Nanobody against a fruit fly lysozyme: working through replacements at the interface

The residue that stands out on this target is a tyrosine on a helix, with a proline just before it and an alanine close by. It offers a binder both a flat aromatic face and a polar group. Around it lie a greasy patch, several acidic side chains and a loop rich in small polar residues. The target is lysozyme from Drosophilinae, an enzyme of a family best known for cutting bacterial cell walls, and the binder is a nanobody. The structures and the effects described here were all computed by a structure prediction model, and nothing has been confirmed at the bench.

Target sequence: MFRLLVNLASLWLLLNCISSYEVANKPVTEDCLDCLCETMSGCNSSAICVNGACGIFRITWGYWVQAGQLTLSKDTALSDDAFTNCVNDPYCAANTVQNYMYKHGQDCNNDEVIDCLDFGALHKLGNLKCRDELPYIFQKVFQRCLKAKQRQAEETVTKLIEETST
Starting nanobody: EVQLQESGGGLVQAGGSLRLSCAASGRTSSIYIMGWFRQAPGKEREFVAEIRIKGGETYYADSVKGRFTISRDNAKNTVYLQMNSLKPEDTAVYYCAASRSYFGPFDYWGQGTQVTVSS

Predicted starting complex, target first:
């Protein structure tokens, strides 16, 4: 009886450890992730935990729990530093954001689409209050970043057209 | 556009050291990441090391941890790869790379510099 319970717990922890770092569903584009981290921290991955928010995305413990408690491969959800190790690693943090947005994605701005503007609101305000007014500075920095990404994409298309026109 | 120029490659005996340099020029404002990849004959290009331009955080392939060090000089838009304790399996063409995306692919590449480690 006791040996069986220990063995089952070990198998459950190993399965979670092997798969907990990588996520299958990634609704947030790379450009959107760039603008989320730029707006939250300037994408400065030396940012430490301040007021309970950690890493380049400024993720809190509650956010991490709601996203499914992703861990680095060396950790399990029961490890003492699992939260901080994950959210201070840019790629584990990005997968935490992906999981959060997969689970809680909704139309926050009533434009009938679920896109990066909604992910910004969800990230800053949380899933229960994402329809509230965004702080002006957050909105200004975030939208400026998205416009720059759009401009870069348009420049690439223009160059491709010029190169293919004899 | 961004241009990347590698230098510092050459022939070295096993156990020796080399320092590679990569100078970035052109529109360098918005580069988030610079790094090094390598490709041995008949193999796929593989990641070696990268550095975040903001914050200076570094990441290494397991095969080079403790032997290679990536660093930067922001005033010169230059990154370096210090390669110590070189092994014959480190023989490859080394490519500098840069990205204007923190999470996207590297979109700028140098022409490469040959590193050859003799046994």
């Amino acid at each position: 009886m006791f040996r069986l319970l220990v063995n089952l717990a070990s198998l459950w922890l190993l399965l979670n450890c092997i798969s907990s770092y990588e996520v299958a569903n990634k609704p947030v584009t790379e450009d959107c992730l760039d603008c989320l981290c730029e707006t939250m921290s300037g994408c400065n991955s030396s940012a430490i935990c301040v007021n309970g928010a950690c890493g380049i995305f400024r993720i809190t413990w509650g956010y991490w729990v709601q996203a499914g408690q992703l861990t680095l491969s060396k950790d399990t959800a029961l490890s003492d530093d699992a939260f901080t190790n994950c959210v201070n690693d840019p790629y584990c943090a990005a997968n935490t954001v992906q999981n959060y947005m997969y689970k809680h994605g909704q139309d926050c701005n009533n434009d009938e689409v679920i896109d990066c503007l909604d992910f910004g609101a969800l990230h800053k305000l949380g899933n229960l209050k994402c329809r509230d007014e965004l702080p002006y500075i957050f909105q200004k920095v975030f939208q400026r970043c998205l416009k720059a990404k759009q401009r870069q994409a348009e420049e690439t298309v223009t160059k491709l057209i010029e190169e293919t026109s004899t | 556009e961004v241009q990347l120029q590698e230098s510092g490659g050459g022939l070295v005996q096993a156990g020796g050291s080399l320092r590679l340099s990569c100078a970035a020029s052109g529109r360098t404002s918005s580069i988030y990441i610079m790094g090094w990849f390598r490709q041995a004959p008949g193999k796929e290009r593989e990641f070696v090391a990268e550095i975040r331009i903001k914050g200076g955080e570094t990441y290494y392939a397991d095969s080079v941890k403790g032997r290679f060090t990536i660093s930067r000089d922001n005033a010169k838009n230059t990154v370096y790869l210090q390669m110590n304790s070189l092994k014959p399996e480190d023989t490859a063409v080394y490519y500098c790379a840069a990205s204007r995306s923190y999470f996207g692919p590297f979109d700028y590449w140098g022409q490469g510099t040959q590193v050859t480690v003799s046994s």

Numbering runs sequentially along each chain as shown, so it will not match the usual antibody schemes. The tyrosine is target Tyr91, beside Pro90. In the starting nanobody, Glu50 and Arg52 of CDR2 hydrogen-bonded to it, and Phe103 of CDR3 packed against it along with target Glu30, Leu33, Ile56, Phe57 and Ala94. Binder Lys54 formed a salt bridge with target Glu38, and binder Glu1, in the framework, formed one with target Lys159. That starting design was the first template.

The first mutant carried the replacement Arg52 to Trp in CDR2, where the arginine hydrogen-bonded to target Tyr91. Binding to the target was predicted to be greatly diminished by it, so the template stayed as it was. The model could not settle on a reliable placement for the complex, so there were no new contacts to read. Trading a charged, flexible side chain for a bulky aromatic one may have been too much for the loop as it stood, but the contacts don't prove that.

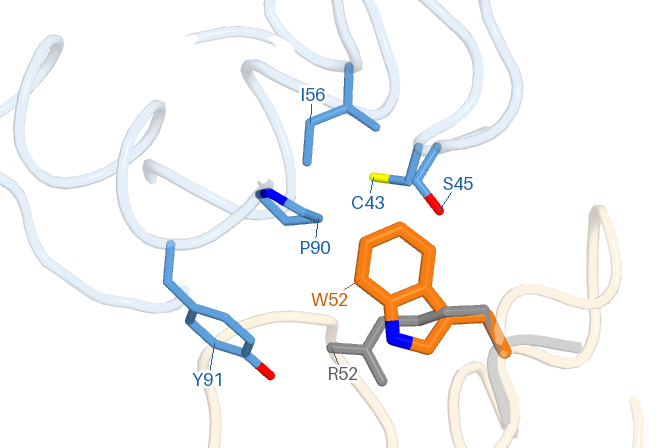
Arg52 to Trp laid onto the earlier design's pose, with the old side chain gray, the new one orange and target residues Cys43, Ser45, Ile56, Pro90 and Tyr91 blue. These views use one predicted model apiece and draw its polar contacts as dashes; the text goes by what most predictions agree on, which may be fewer bonds.

Next came Lys54 to Arg, also in CDR2. The lysine made a salt bridge with target Glu38. The binder with this replacement was expected to bind the target more avidly than the template, and it became the new template. The arginine kept the salt bridge, added a side-chain hydrogen bond to the backbone of target Gly42, and packed against target Asn44. The likely reason is that arginine carries the same positive charge as lysine but has more polar groups to share between neighbours.

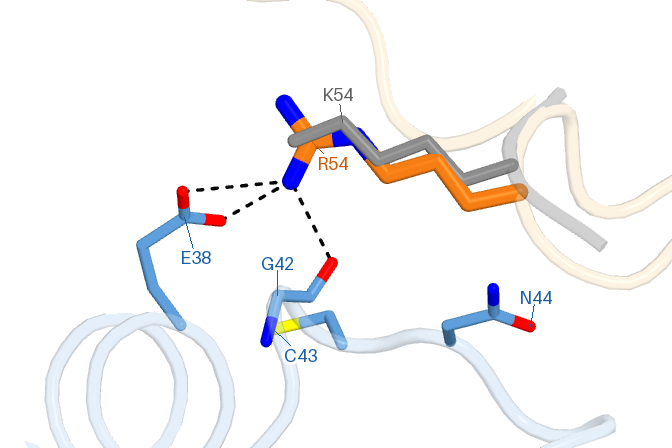
Lys54 to Arg beside target residues Glu38, Gly42, Cys43 and Asn44.

Arg52 to Trp was then tried again, this time with Arg54 in the background. The residue being replaced still hydrogen-bonded to target Tyr91. The replacement probably impairs binding, and by a wide margin, so the template did not change. Once more the model gave no dependable arrangement. The better residue at 54 was evidently not enough to make room for a tryptophan at 52, though the prediction doesn't show why.

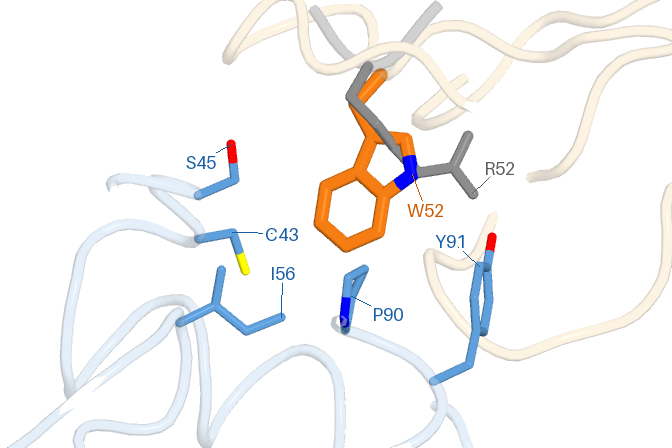
Arg52 to Trp on the Arg54 background, with target residues Cys43, Ser45, Ile56, Pro90 and Tyr91.

The next mutant combined three replacements: Gly55 to His and Glu57 to Val in CDR2, and Arg100 to Phe in CDR3. Gly55 lay lightly against target Asn44, Ser45 and Ser46, and Glu57 had only a slight contact with Ser45. Arg100 gave a backbone hydrogen bond to target Lys149 and packed on Gln152. With all three in place, predicted binding diminished sharply, and the template was kept. His55 did pack on Asn44 and Val57 on Ser45, but Phe100 was left with only glancing contact with Lys149 and Gln152, and binder Tyr32 came away from target Cys43. Losing the anchor at 100 may have contributed, but the three can't be separated.

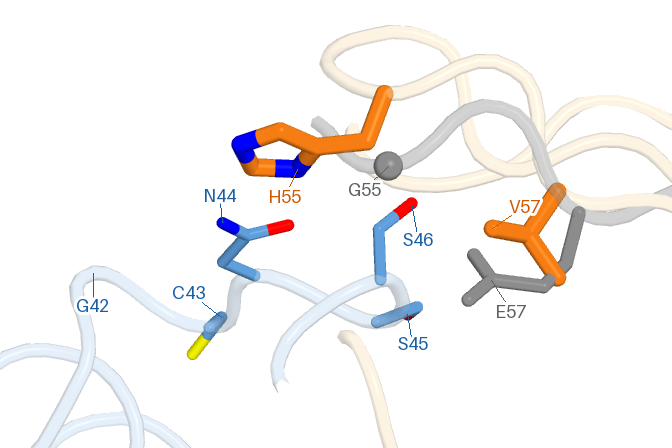
Gly55 to His and Glu57 to Val near target residues Gly42, Cys43, Asn44, Ser45 and Ser46.

Another triple followed: Arg52 to Trp, Glu57 to Thr, and Tyr102 to Phe in CDR3. Arg52 hydrogen-bonded to target Tyr91, and Glu57 only grazed Ser45. Tyr102 gave a backbone hydrogen bond to target Asp34 and packed on Cys43, Ile56 and Pro90. By prediction this variant was annotated as affinity-enhancing, and all three replacements went into the template. Trp52 now packed on target Ser45, Ile56, Pro90 and Tyr91 and kept a hydrogen bond to Tyr91. Thr57 hydrogen-bonded to Ser45 through both backbone and side chain. Phe102 held its backbone bond to Asp34 while packing on Asp34 and Cys43. An aromatic ring suits the Pro90 and Tyr91 surface, which may explain part of the gain, but the trial can't say which of the three mattered most. It does show that Trp52 was tolerated in this company, having failed twice without it.

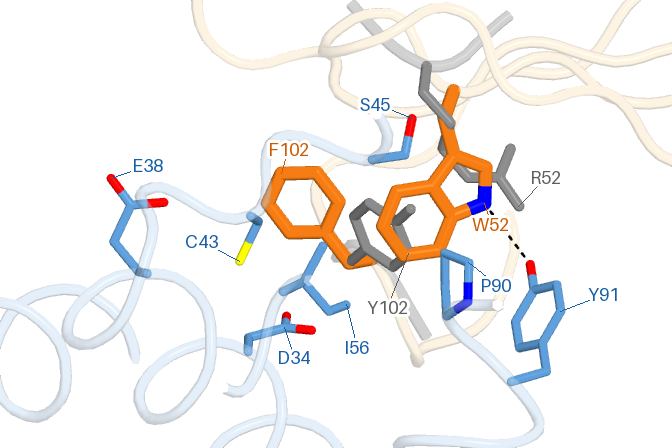
Tyr102 to Phe and Arg52 to Trp, with target residues Asp34, Glu38, Cys43, Ser45, Ile56, Pro90 and Tyr91.

Phe103 to Gly was a single replacement at the tip of CDR3. The phenylalanine packed on target Glu30, Leu33, Asp34, Ile56, Phe57, Tyr91 and Ala94, and its backbone hydrogen-bonded to Asp34. Binding was predicted to be heavily diminished by the change, and the template stayed put. No trustworthy placement of the complex remained. Glycine has no side chain to fill the greasy patch, which is probably the whole story.

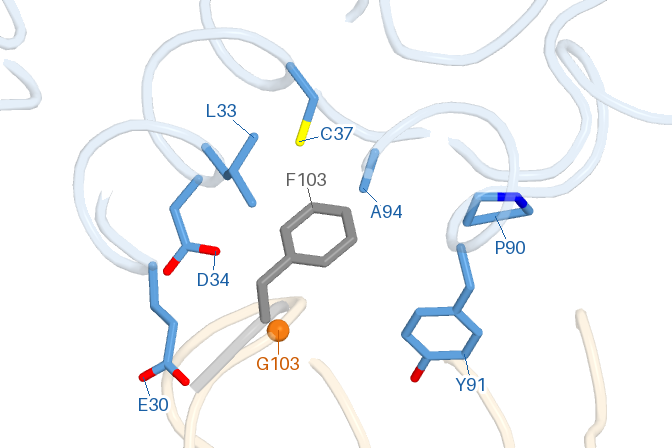
Phe103 to Gly laid onto the earlier design's pose, with target residues Glu30, Leu33, Asp34, Cys37, Pro90, Tyr91 and Ala94.

Gly56 to Ser was tested in CDR2, where the glycine came only marginally near target Ser45. The mutant was expected to bind the target less avidly than the template, which was retained. Ser56 itself touched Ser45 no more than the glycine had, but Trp52 lost its packing on Ser45 and Thr57 lost its backbone hydrogen bond there. Even a small side chain may have disturbed the loop around it.

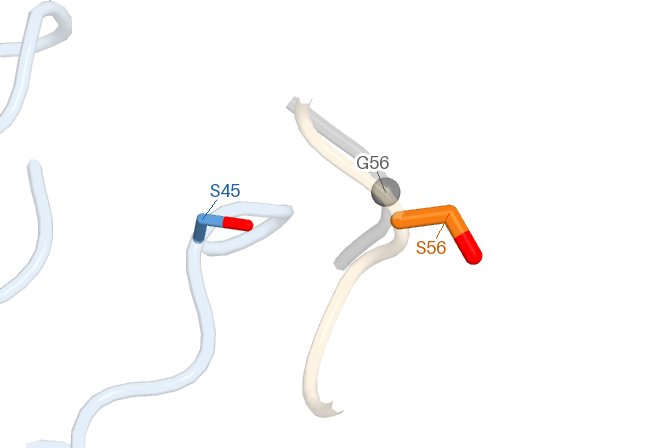
Gly56 to Ser beside target residue Ser45.

Three replacements were then made together: Tyr59 to Phe in CDR2, and Phe102 to Tyr and Pro105 to Ser in CDR3. Tyr59 hydrogen-bonded to target Asp89 and packed on Asp89 and Tyr91. Phe102 gave its backbone bond to Asp34 and packed on Asp34 and Cys43, while Pro105 had a faint contact with Glu30. The combination probably impairs binding badly, and the template was left alone. Tyr102 picked up a hydrogen bond to target Glu38, but Phe59 moved its packing to Pro90, the whole pose shifted, and Trp52 lost both its packing on Tyr91 and its hydrogen bond to it. Phenylalanine at 59 has no hydroxyl for Asp89, which may have hurt, though no single change can be blamed.

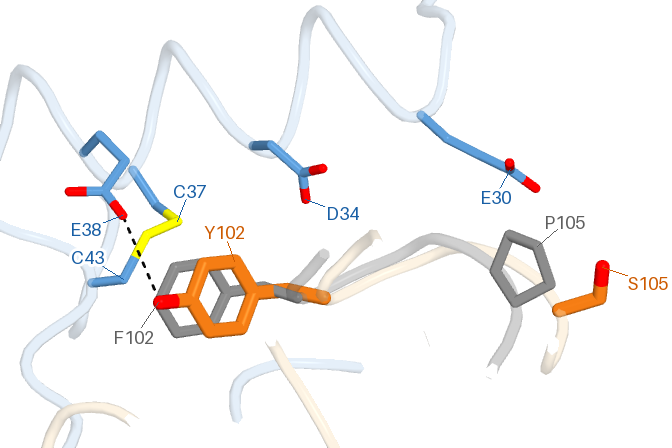
Phe102 to Tyr and Pro105 to Ser, with target residues Glu30, Asp34, Cys37, Glu38 and Cys43.

Gly104 to Asp came next, in CDR3, where the glycine sat at the edge of target Glu30. In this mutant predicted binding diminished severely, and the template was unchanged. The model offered no convincing interface. A negative charge placed close to the acidic Glu30 would be expected to repel it.

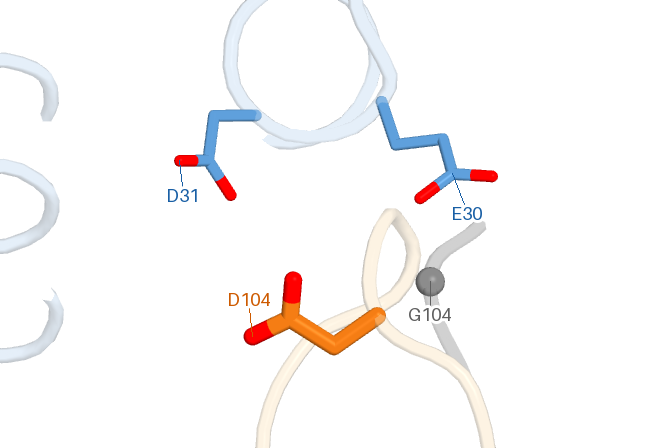
Gly104 to Asp laid onto the earlier design's pose, with target residues Glu30 and Asp31.

Gly55 to Leu put a larger, greasy side chain where the glycine had made light contact with target Asn44, Ser45 and Ser46. The variant was annotated as strongly affinity-lowering in the prediction, and the template was kept. The complex was not placed with any certainty. Leucine is bulky and has nothing to offer these polar neighbours, so a poor match is the likely cause.

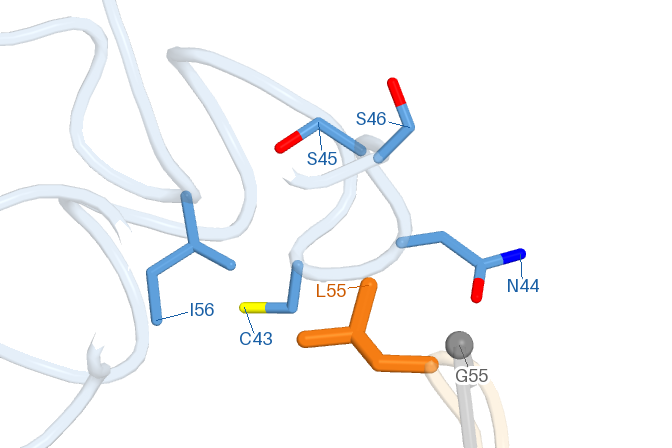
Gly55 to Leu near target residues Cys43, Asn44, Ser45, Ser46 and Ile56.

Arg54 to Lys then reversed the earlier replacement. The arginine held a salt bridge with target Glu38, a side-chain hydrogen bond to the backbone of Gly42, and backbone hydrogen bonds to Ser45. Binding was predicted to be diminished by the reversal, so Arg54 stayed. Lys54 kept the hydrogen bonds to Gly42 and Ser45 and packed on Asn44, but the salt bridge was gone. Lysine could make that bridge in the starting design, so charge alone isn't the answer; arginine probably just holds several partners at once more easily.

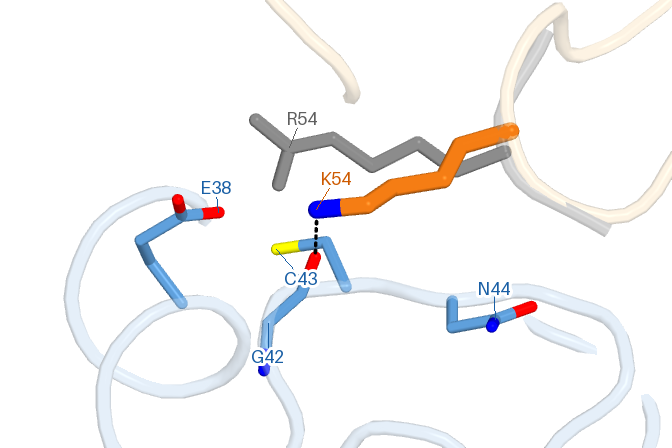
Arg54 to Lys beside target residues Glu38, Gly42, Cys43 and Asn44.

Gly56 to Ala added a single methyl group to the glycine skirting target Ser45. The mutant was expected to bind less avidly than the template, which again stood. Ala56 gained nothing of its own, and the losses matched those seen with serine: Trp52 no longer packed on Ser45, and Thr57 gave up its backbone hydrogen bond to it. Since alanine is nonpolar and serine polar, added size is the more likely culprit.

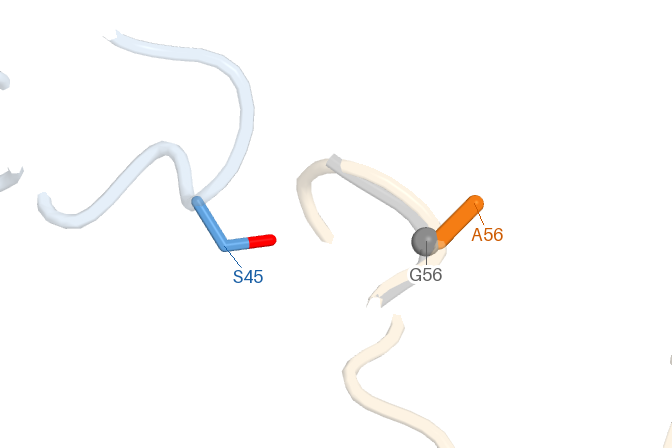
Gly56 to Ala beside target residue Ser45.

The following mutant joined Trp52 to Leu, Gly55 to Glu and Phe103 to Val. Trp52 packed on target Ser45, Ile56, Pro90 and Tyr91 and hydrogen-bonded to Tyr91. Gly55 lay lightly on Asn44, Ser45 and Ser46, and Phe103 filled the patch from Glu30 to Ala94. The trio probably impairs binding severely, and the template held. No believable pose came out. Two aromatic side chains were lost at once, a plausible reason, but the share of each replacement is unknown.

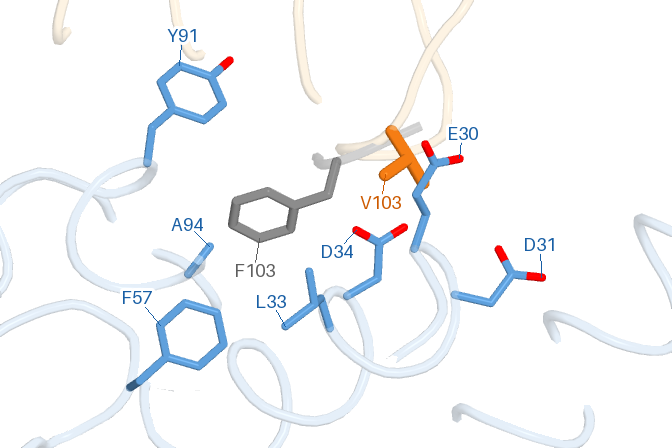
Phe103 to Val laid onto the earlier design's pose, with target residues Glu30, Asp31, Leu33, Asp34, Phe57, Tyr91 and Ala94.

Tyr32 to Lys was made in CDR1, where the tyrosine no longer had a lasting contact with the target. In this mutant predicted binding was enhanced, and Lys32 joined the template. The new contact was modest, a light touch on target Glu38, and binder Ser101 lost its hydrogen bond to Asp34. A positive charge near Glu38 and Asp34 is probably favorable, but the listed contacts don't fully account for the gain.

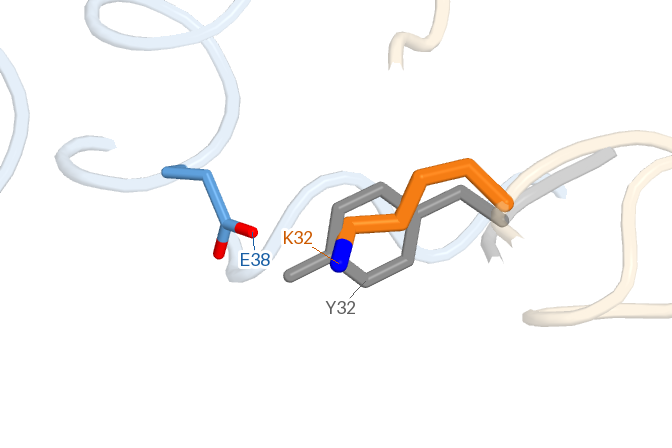
Tyr32 to Lys beside target residue Glu38.

Gly104 to Arg revisited the CDR3 glycine at the edge of target Glu30, now with the opposite charge. The variant was annotated as affinity-lowering by prediction, and the template remained. Arg104 did pack on Glu30 and form a salt bridge with target Asp31, and Ser101 regained its bond to Asp34. Meanwhile Arg54 lost its salt bridge with Glu38. The new charge pair probably didn't repay that loss.

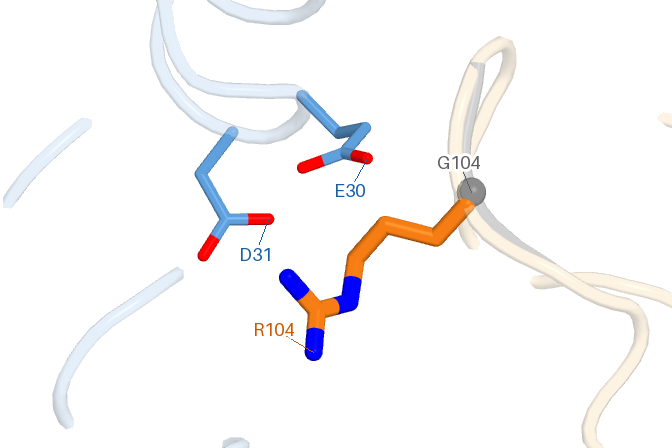
Gly104 to Arg beside target residues Glu30 and Asp31.

Phe103 to Pro replaced the ring that packed on target Glu30, Leu33, Asp34, Ile56, Phe57, Tyr91 and Ala94. Binding was predicted to be diminished by it, and Phe103 stayed. Pro103 reached only Glu30 and Leu33, and the backbone bond to Asp34 was lost. Lys32 gained salt bridges with Asp34 and Glu38, yet Phe102 lost its packing and Trp52 its hydrogen bond to Tyr91. Proline is probably too small to cover the patch.

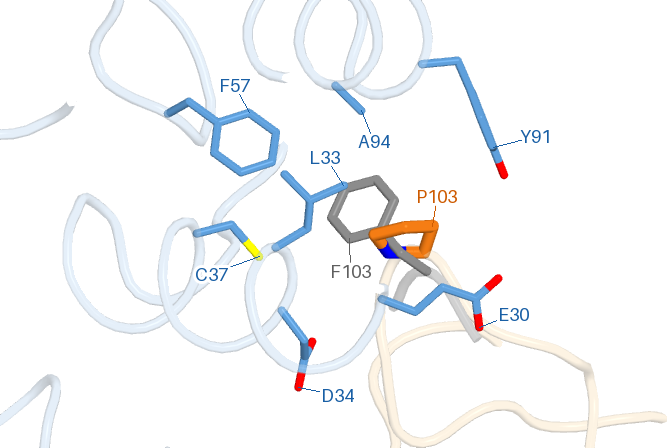
Phe103 to Pro, with target residues Glu30, Leu33, Asp34, Cys37, Phe57, Tyr91 and Ala94.

Next, Trp52 to Arg, Arg100 to Val and Phe103 to Met were combined. Trp52 covered Pro90 and Tyr91, Arg100 packed on target Gln152, and Phe103 filled the greasy patch. The mutant was expected to bind far less avidly than the template, which was kept. The model found no stable answer for the complex. Both aromatic contacts went at once, which is a likely cause, though the trial can't divide the blame.

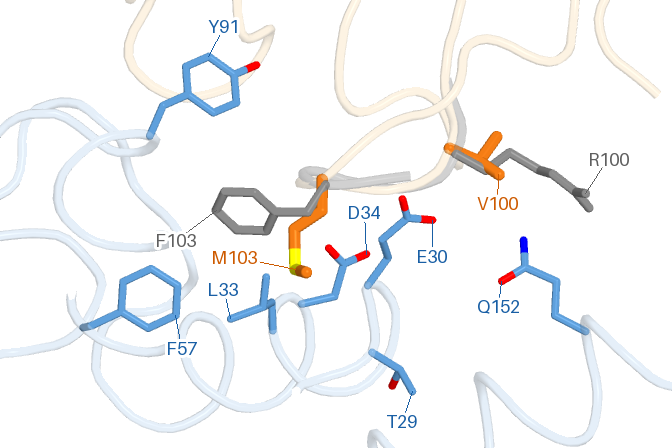
Phe103 to Met and Arg100 to Val laid onto the earlier design's pose, with target residues Thr29, Glu30, Leu33, Asp34, Phe57, Tyr91 and Gln152.

Another mutant brought together Gly56 to Arg, Phe102 to Leu and Phe103 to Leu. Gly56 came close to Ser45, Phe102 packed on target Asp34, Glu38 and Cys43, and Phe103 sat in its patch. Together they probably impair binding by a large margin, and the template was not replaced. The predicted complex was again too uncertain to interpret. Leucine is greasy but not aromatic, so it may not stand in for phenylalanine here, although the arginine at 56 could be equally to blame.

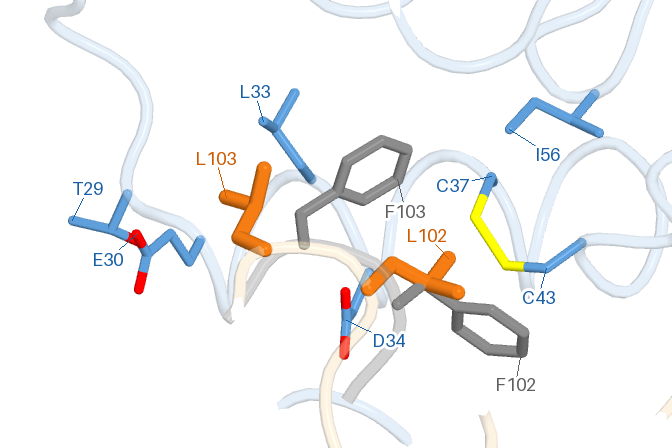
Phe103 to Leu and Phe102 to Leu laid onto the earlier design's pose, with target residues Thr29, Glu30, Leu33, Asp34, Cys37, Cys43 and Ile56.

That left the template with Lys32 as the best design overall. It differs from the start by Tyr32 to Lys, Arg52 to Trp, Lys54 to Arg, Glu57 to Thr and Tyr102 to Phe, and it is predicted to bind far better than the starting nanobody.

Best design: EVQLQESGGGLVQAGGSLRLSCAASGRTSSIKIMGWFRQAPGKEREFVAEIWIRGGTTYYADSVKGRFTISRDNAKNTVYLQMNSLKPEDTAVYYCAASRSFFGPFDYWGQGTQVTVSS

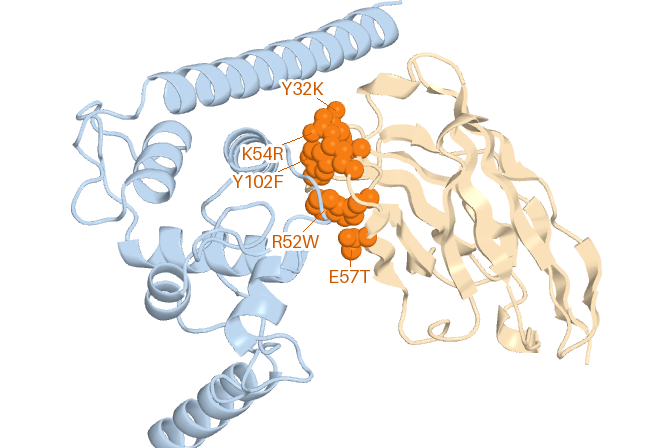
The whole final complex, with the target pale blue, the binder pale orange and the side chains that differ from the start shown as orange spheres.

So what does this target want? The predictions favor a phenylalanine at binder 103, filling the patch formed by target Glu30, Leu33, Ile56, Phe57, Tyr91 and Ala94. Glycine and proline each failed there alone, and valine, methionine and leucine failed only in company, so the case against those three is weaker. At 54 they favor arginine over lysine, a preference seen in both directions, for reaching Glu38 and the Gly42 backbone together. At 32, lysine did better than tyrosine, in keeping with the acidic Glu38 and Asp34 nearby.

Trp52 looks good against Pro90 and Tyr91, but only alongside Thr57 and Phe102; it failed twice without them, and those two were never tested singly. Keep Tyr59 for Asp89 and Arg100 for Gln152 as a cautious default, since changes there were only tried in losing combinations. Leave 56 and 104 as glycine: every side chain tried there was predicted to hurt, alone or in a group, and an acid at 104 beside Glu30 looks especially poor. Gly55 deserves the same care, with leucine failing alone and histidine and glutamate failing in groups. A new contact is not a gain if it costs an established one, as Arg104 suggested.